The target is the tRNA threonylcarbamoyladenosine biosynthesis protein TsaE from Desulfuromonas sp.

Target sequence: MKPLAFVSHSPEQTQHVGEALGRLCSGATVFLLEGDLGSGKTCLVQGIAKGLGVPSEVAVNSPTYTLMNLYRGRFEIAHFDLYRLASADELIELDFDSYLRGEGVTIVEWPGLVDQHRLKGLHLQLDYGEEENDRTFLLTALDASGEDLLTDLAETRKEY

Starting minibinder: SLKALMDAYDKGEMNADSALAAAKELFQMLNSGKLSEEERKQARKLIVKIIKKFGEEYSGVSNEELLNN

Folding the sequences together gives this model.
């Protein structure tokens, strides 16, 4: 499967793509979100959480200081923000690997310290576009299950 | 390099596969923190151009279709 690339023109469009991804999750999935501050990472996470069935009254914010937030939808969702981590050793203290290999959904903002080898899911690269509300996205599969997720995303959008 | 990718695009030397590779490289450059502010602006503009020109050919879905649910 070739990567998906697109330009979102609003936070609402970013959240709609995230919601579609969350609805399509059928099992353990890792989302690695790489992008600069303000590139839409947390907006996308809010969409994914909604698509996974996290109730709207639950605040979904970046856990920059707490390092990890847990939410519950159809799956347990572990939402990490690794921006403040100095070394991979701190990931061990969080029991990070157990989430990556567990049965739930793991969403990682600022994944620079993460070894992407053998992960199941998607790597998502985000940046600013040309206009103030524009964001660019490149979605790449980490494995065969990620390839299926991208295929399903493209097919569901075409159908209706 | 950024200049080489910009030149290839401007000269019409990209196809869907090379454009995809260029987009991946451009995102990596932006995430590296090594680009100047001007280079970041140039990289961002090139990514948008690539997506608009080649995006549907990559994915088989238009930008508009992907964003509408």
């Amino acid at each position: 499967m070739k990567p998906l690339a697109f330009v979102s023109h609003s936070p609402e469009q970013t959240q709609h793509v995230g919601e579609a991804l969350g609805r399509l999750c059928s099992g353990a999935t890792v989302f690695l979100l790489e992008g600069d501050l303000g590139s839409g990472k947390t907006c996308l996470v809010q969409g994914i959480a909604k698509g996974l069935g996290v109730p709207s009254e639950v605040a979904v914010n970046s856990p920059t200081y707490t390092l990890m937030n847990l939410y519950r939808g159809r799956f347990e969702i572990a939402h990490f923000d690794l921006y403040r981590l100095a070394s991979a050793d701190e990931l061990i203290e969080l029991d990070f690997d157990s989430y990556l290999r567990g049965e739930g959904v793991t969403i990682v903002e600022w994944p620079g310290l993460v070894d992407q080898h053998r992960l199941k899911g998607l790597h998502l690269q985000l940046d600013y576009g040309e206009e103030e509300n524009d964001r660019t996205f490149l979605l790449t599969a980490l494995d065969a299950s990620g390839e299926d997720l991208l295929t399903d995303l493209a097919e569901t959008r075409k159908e209706y | 390099s950024l200049k080489a990718l910009m030149d290839a695009y401007d000269k019409g030397e990209m196809n869907a596969d090379s454009a995809l590779a260029a987009a991946k490289e451009l995102f990596q450059m932006l995430n590296s923190g090594k680009l100047s502010e001007e280079e970041r602006k140039q990289a961002r503009k090139l990514i948008v151009k690539i997506i608009k020109k080649f995006g549907e050919e990559y994915s088989g879905v238009s930008n508009e279709e992907l964003l509408n649910n």

All structures and binding effects described here are computed predictions, not measurements.

## Trial 1: positions 30 and 67

The binder takes L to A at position 30 and L to R at position 67. L30, in helix 2, rests against target D127; L67, in helix 4, against target F6, S8 and Q13. The variant ranks lower than the parent sequence, here the starting design. Neither new residue holds a lasting contact, and the binder shifts. Lost leucine packing is the likely cost, at either site or both.

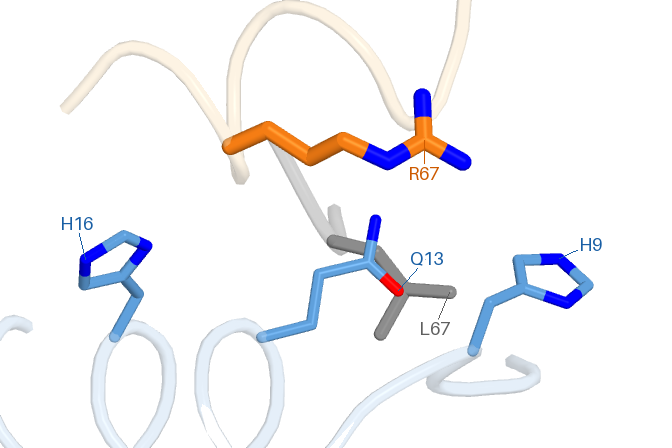
L to R at position 67 near target H9, Q13 and H16, with the old binder overlaid on the new pose (old side chain gray, new orange, target residues blue). Each close-up shows one of several predicted models, with close polar atoms joined by dashes; a bond that most other predictions lack is treated as absent in the text.

## Trial 2: positions 25 and 31

Helix 2 receives E to A at position 25, which has no regular target partner, and N to R at position 31, which touches target E34. Computed binding is essentially unchanged, so the parent sequence stays. R31 extends to target G35, but binder R44 loses its salt bridge to target D36; gains and losses may cancel.

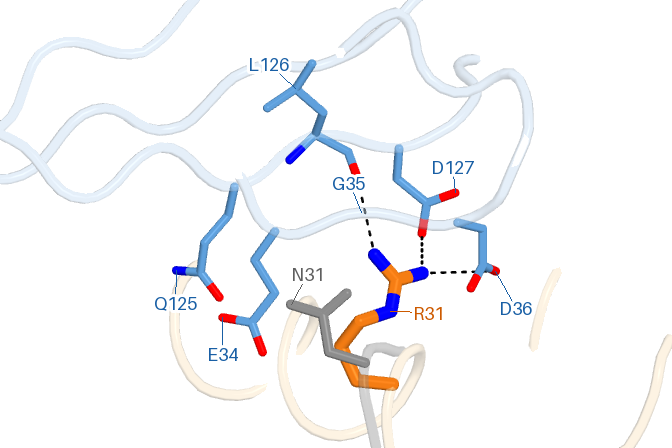
N to R at position 31, beside target E34, G35 and D36.

## Trial 3: positions 24 and 65

K to R at position 24 comes with E to D at position 65. K24 lies against target L138, while E65 grazes target R157 and K158. The pair scores about level with the parent sequence and is not kept. R24 still meets target L138 and D65 remains peripheral, as might be expected of substitutions that preserve charge.

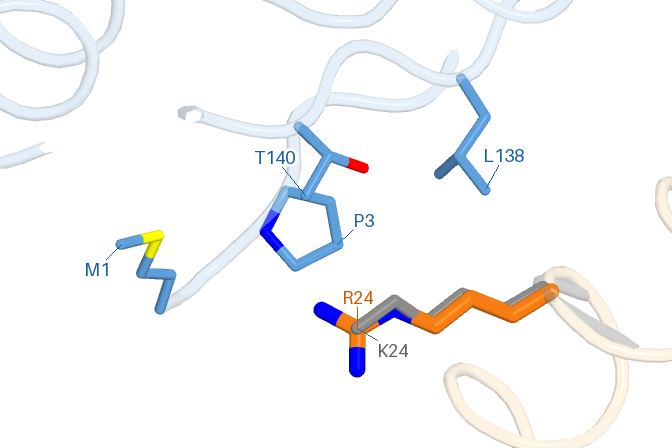
K to R at position 24, with target P3, L138 and T140.

## Trial 4: positions 24 and 31

K to R at position 24, against target L138, now joins N to R at position 31, against target E34. The ranking hardly moves, and the parent sequence stands. R24 adds a hydrogen bond to target T140 and R31 a salt bridge to target E34. Perhaps these bonds only repay the cost of shedding water.

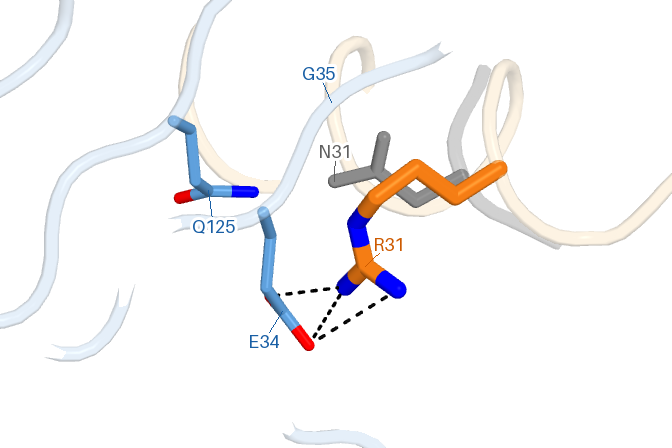
N to R at position 31, near target E34, G35 and Q125.

## Trial 5: positions 65 and 66

In helix 4, the substitutions are E to M at position 65 and L to F at position 66. E65 only brushes the target, whereas L66 nestles among target F6, L153 and R157, with a backbone hydrogen bond to the last. This is a poorer predicted binder. M65 settles against target A154 and R157, but F66 makes only glancing contacts, suggesting that the ring fits badly where leucine sat.

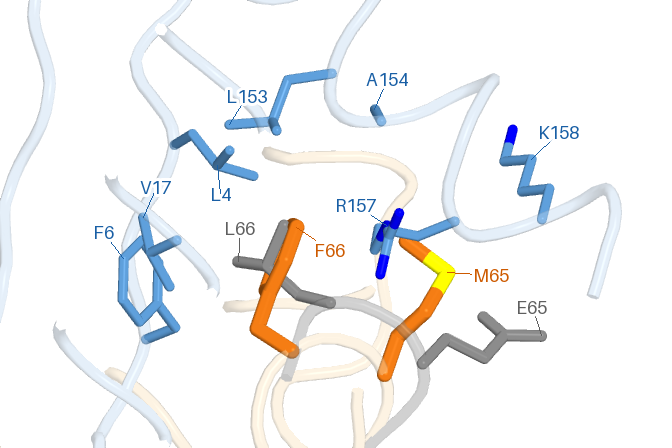
L to F at position 66 and E to M at position 65, with target F6, L153, A154 and R157.

## Trial 6: positions 27 and 52

F to L at position 27 is paired with K to L at position 52. F27 covers target strand residues Q125, L126 and T136 through L138; K52, in helix 3, forms a salt bridge with target E130. Computed binding goes down. L27 reaches a narrower patch, target Q125, D127 and L138, and L52 trades the salt bridge for contact with target V7. Either the smaller side chain or the missing charge could be responsible.

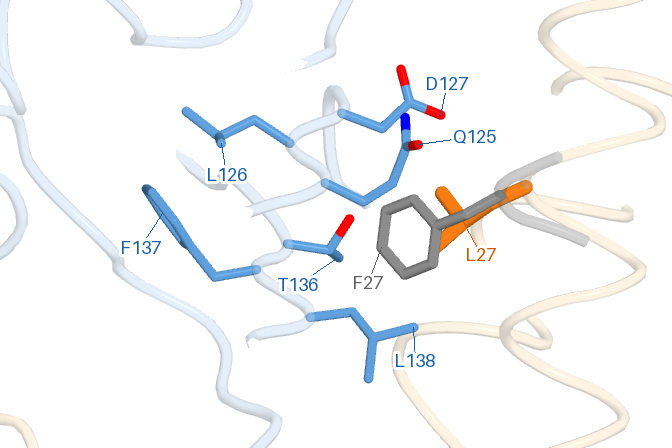
F to L at position 27, over target Q125, D127, T136 and L138.

## Trial 7: positions 51 and 66

Next come I to M at position 51 and L to T at position 66. I51 sits among target A5, F6, V7 and T136, and L66 among target F6, L153 and R157. The variant scores far below the parent sequence. It cannot be placed reliably, so its contacts are unknown. Disturbing both hydrophobic anchors, with a flexible chain and a small polar one, may be too much.

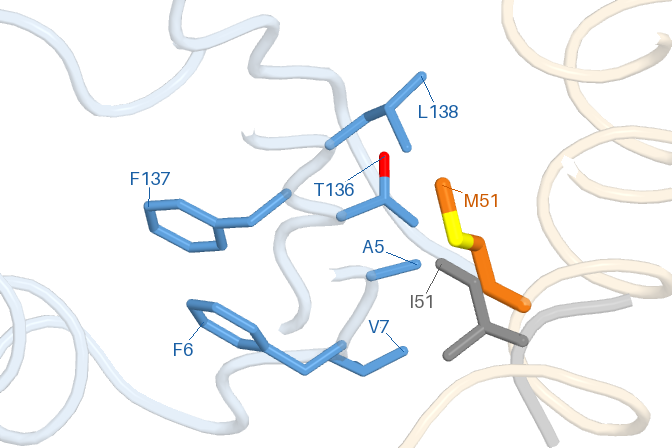
I to M at position 51, with target A5, F6, V7 and T136.

## Trial 8: positions 40 and 44

Helix 3 takes R to N at position 40 and R to F at position 44. Both arginines form salt bridges with target D36; R44 also pairs with target D127 and leans on Y128. Computed binding goes down sharply, leaving no trustworthy pose. A plausible cause is the removal of positive charge facing these aspartates.

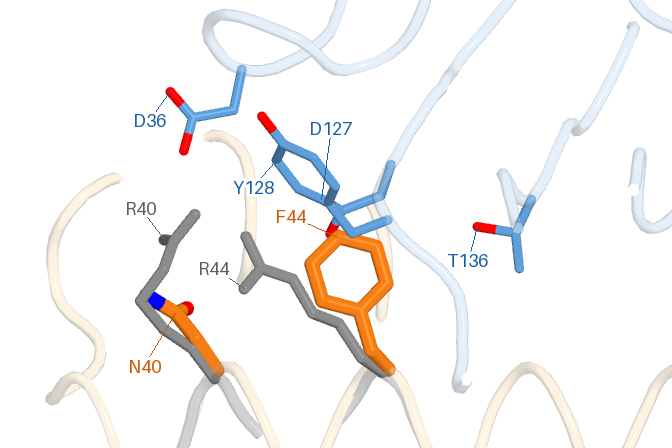
R to F at position 44 and R to N at position 40, overlaid on the parent pose near target D36, D127 and Y128.

## Trial 9: positions 27 and 30

This trial combines F to Y at position 27, on the target's strands, with L to F at position 30, against target D127. It is inferior by the score. Y27 hydrogen-bonds to target T136 but leaves L126 and F137, while F30 touches target D36 and D127. Burying a hydroxyl, or pressing a ring against carboxylates, may cost more than the new contacts return.

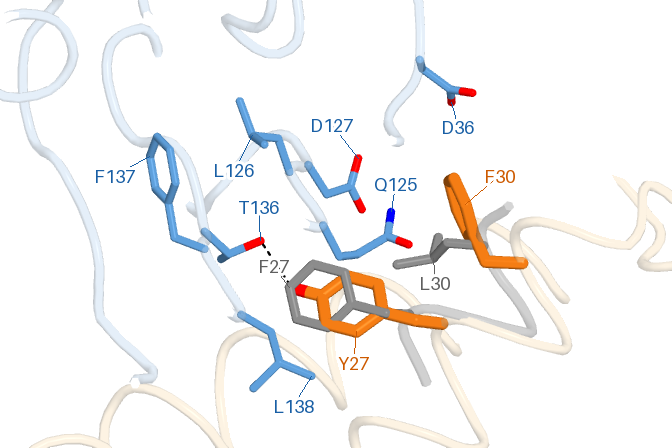
F to Y at position 27 and L to F at position 30, with target D36, Q125, D127 and T136.

## Trial 10: positions 27 and 57

F to E at position 27 replaces the ring spanning the target's strands, and E to P at position 57 alters a helix 3 residue with no lasting contact. The design ranks far lower and has no dependable placement. Glutamate might be repelled by target D127, and proline might distort the helix; the two effects cannot be separated.

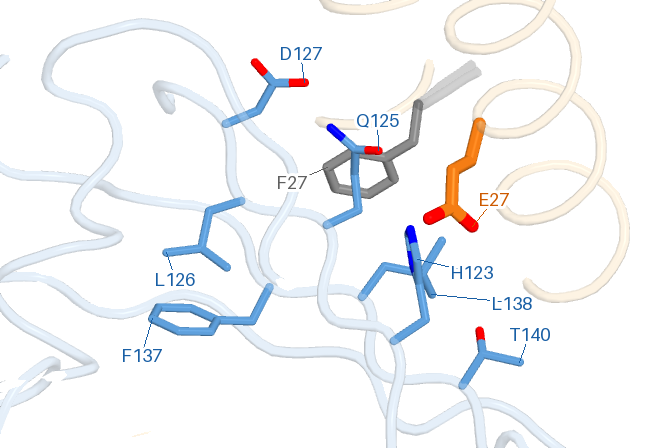
F to E at position 27, near target Q125, D127 and L138.

## Trial 11: positions 44 and 60

R to I at position 44 accompanies G to L at position 60. R44 bridges target D36 and D127, and loop residue G60 hydrogen-bonds through its backbone to target K158. The result is a much poorer predicted binder, with its position unresolved. Lost charge is again a suspect, though leucine could also restrict a turn that glycine allows.

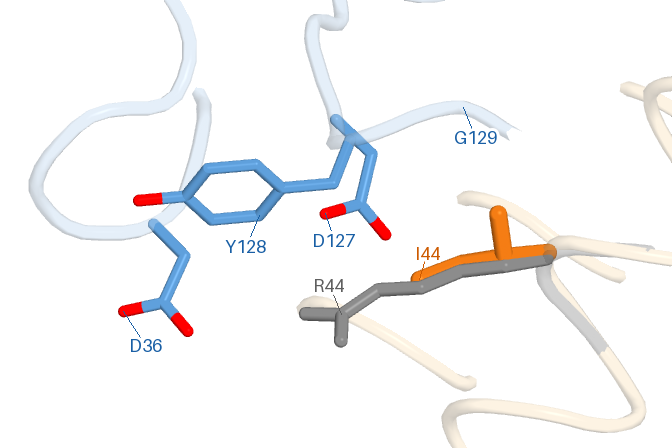
R to I at position 44, overlaid on the parent pose beside target D36, D127 and Y128.

## Trial 12: positions 44 and 63

Here R to K at position 44, facing the same target aspartates, comes with N to R at position 63. N63, in helix 4, contacts target F6 and V7 and hydrogen-bonds to the V7 backbone. The variant scores below the parent sequence. K44 keeps the salt bridges but not the arginine's packing, R63 finds no stable partner, and the binder moves. Charge at position 44 apparently cannot hold the original arrangement by itself.

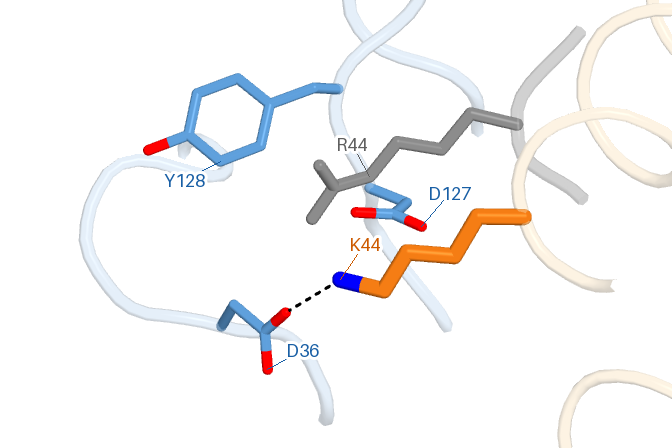
R to K at position 44, with target D36, D127 and Y128.

## Trial 13: positions 27 and 57

The substitutions are F to W at position 27, on the target's strands, and E to M at position 57, which has no steady partner. Computed binding stays about the same, and neither is adopted. W27 lies on target Q125, D127 and L138, while M57 remains unengaged. The site seems to accept a larger ring here without rewarding it.

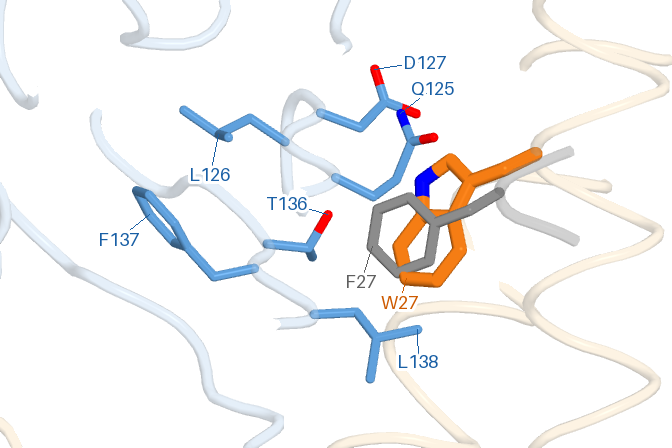
F to W at position 27, over target Q125, D127 and L138.

## Trial 14: positions 24 and 63

K to R at position 24, against target L138, is tried with N to F at position 63, the partner of the target V7 backbone. This design ranks lower. R24 keeps its contact, but F63 touches only target F6 and cannot make the hydrogen bond. Since R24 is tolerated in trials 3 and 4, losing the asparagine is the likelier cause.

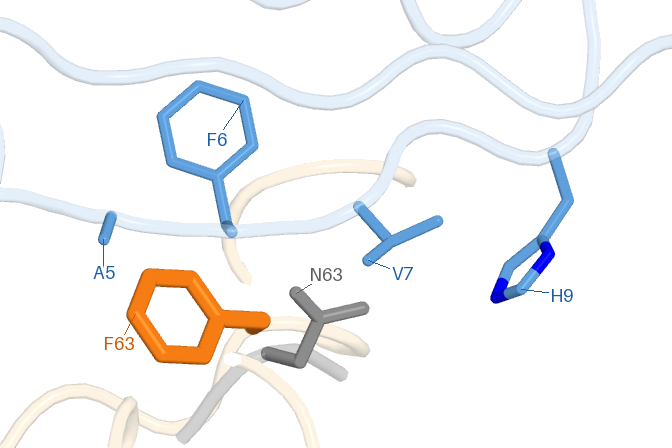
N to F at position 63, beside target F6 and V7.

## Trial 15: positions 3 and 58

K to Q at position 3 is coupled with Y to M at position 58. K3, in helix 1, has no persistent target contact, and Y58, late in helix 3, skims target K2 and P3. Computed binding goes up markedly, and this becomes the parent sequence. Q3 stays unengaged and M58 marginal, so their own contacts do not explain the gain. Elsewhere, binder S59 gains a hydrogen bond to the target A5 backbone, and binder L20 and F27 reach target L138 and D127, respectively. A slimmer residue at position 58 might let the helices settle, but neither substitution is tested alone.

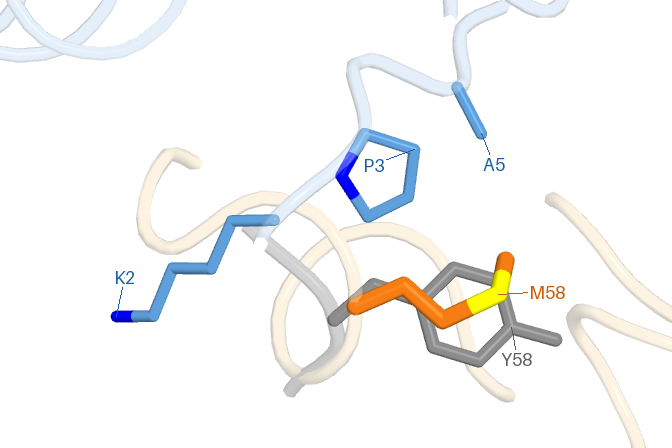
Y to M at position 58, near target K2, P3 and A5.

## Trial 16: positions 27 and 30

The new parent sequence receives F to W at position 27 and L to Y at position 30. F27 now covers target Q125 through D127, T136 and L138, while L30 just reaches target D127. The variant is far inferior by the score. W27 retains only target Q125 and D127, Y30 hydrogen-bonds to target D36, and binder I47 and I51 lose some packing. Given that tryptophan is tolerated in trial 13, the combined bulk may be prying the helices off the strands.

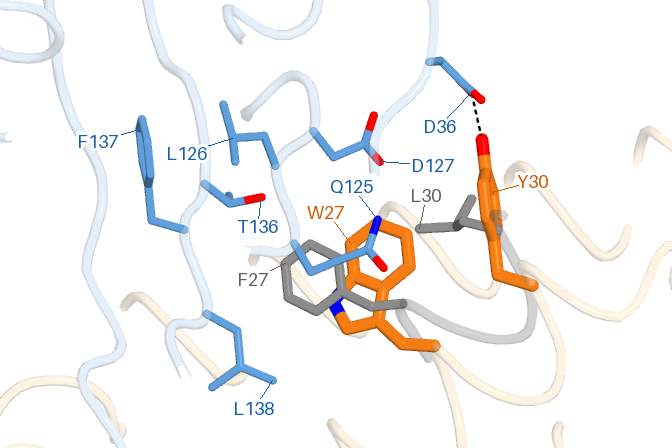
F to W at position 27 and L to Y at position 30, with target D36, Q125, D127 and L138.

## Trial 17: positions 23 and 68

A to K at position 23 goes with N to V at position 68. Both original residues make faint contacts, A23 with target L138 and N68 with target Q13 and R157. The design ranks much lower, and no reliable complex emerges. A charge beside hydrophobic target L138 could be costly, as could valine's modest helix propensity.

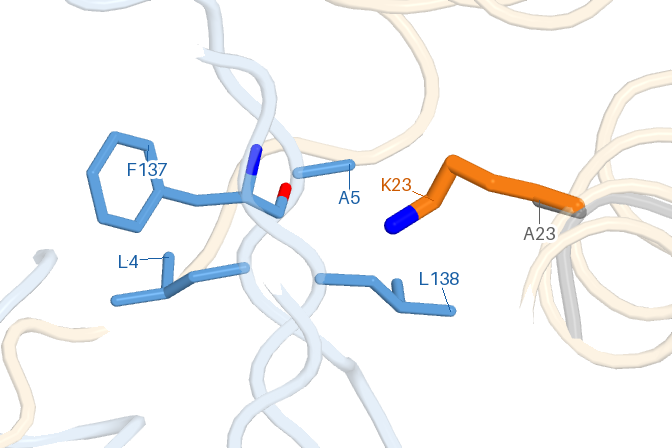
A to K at position 23, overlaid on the parent pose near target L4, A5 and L138.

## Trial 18: positions 59 and 61

Around the end of helix 3 come S to Q at position 59 and V to M at position 61. S59 touches target L4 and bonds to the A5 backbone; V61 rests on target A154 and K158. This scores far below the parent sequence. Q59 makes a backbone hydrogen bond with target P3 instead, M61 disengages, and binder G60 loses its bond to target K158. The longer side chains probably displace the loop.

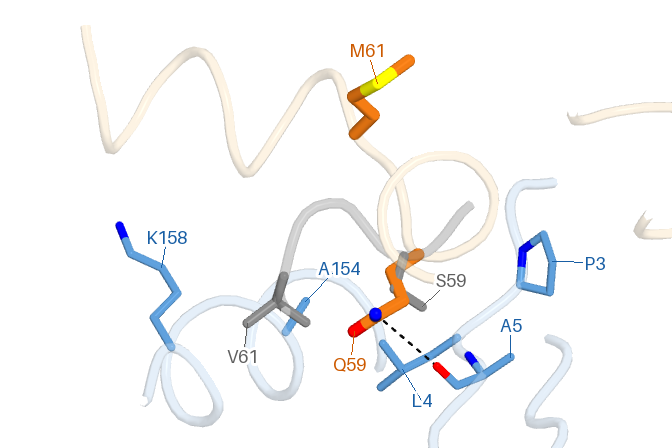
S to Q at position 59 and V to M at position 61, with target P3, L4, A154 and K158.

## Trial 19: positions 23 and 59

A to L at position 23 is combined with S to G at position 59. A23 scarcely reaches target L138, and S59 engages target L4 and A5. The variant is a better predicted binder and becomes the parent sequence. L23 now sits against target L138, and binder N31 hydrogen-bonds to target Q125. G59 gives up serine's hydrogen bond, so that bond appears dispensable. Added hydrophobic contact is a likely benefit, although glycine may also ease the turn into the loop.

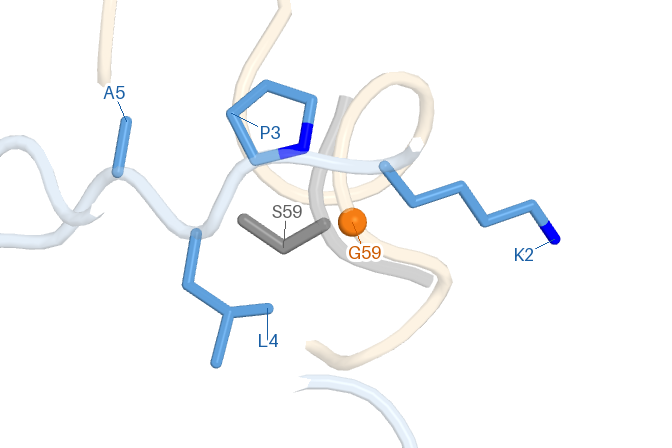
S to G at position 59, beside target K2, P3, L4 and A5.

## The best design

The design from trial 19 ranks far higher than the start and has a confidently predicted interface. It carries K to Q at position 3, A to L at position 23, Y to M at position 58 and S to G at position 59.

Final sequence: SLQALMDAYDKGEMNADSALAALKELFQMLNSGKLSEEERKQARKLIVKIIKKFGEEMGGVSNEELLNN

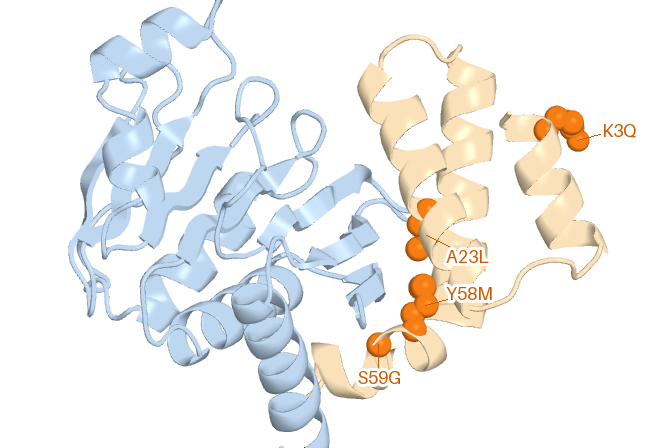
The whole final complex, with the target pale blue, the binder pale orange and side chains that differ from the start as orange spheres.

## What this target wants

The predictions favor hydrophobic binder residues along the target's strands: L20, L23 and F27 around target L138, I47 on target T136, and I51 against target A5 through V7. In helix 4, they favor leucines at 66 and 67 around target F6, and asparagine at 63 for the target V7 backbone. Binder R40, R44 and K52 supply positive charge opposite target D36, D127 and E130. Near the loop, the preferred binder combination is M58, G59, G60 and V61.

The predictions argue against removing those arginines, placing charge at binder positions 23, 27 or 67, putting aromatic rings at 30, 63 or 66, and enlarging residues 59 through 61. Extra polar bonds from arginines at 24 and 31 bring no clear computed gain. Because all substitutions come in pairs, each single-position preference remains an inference.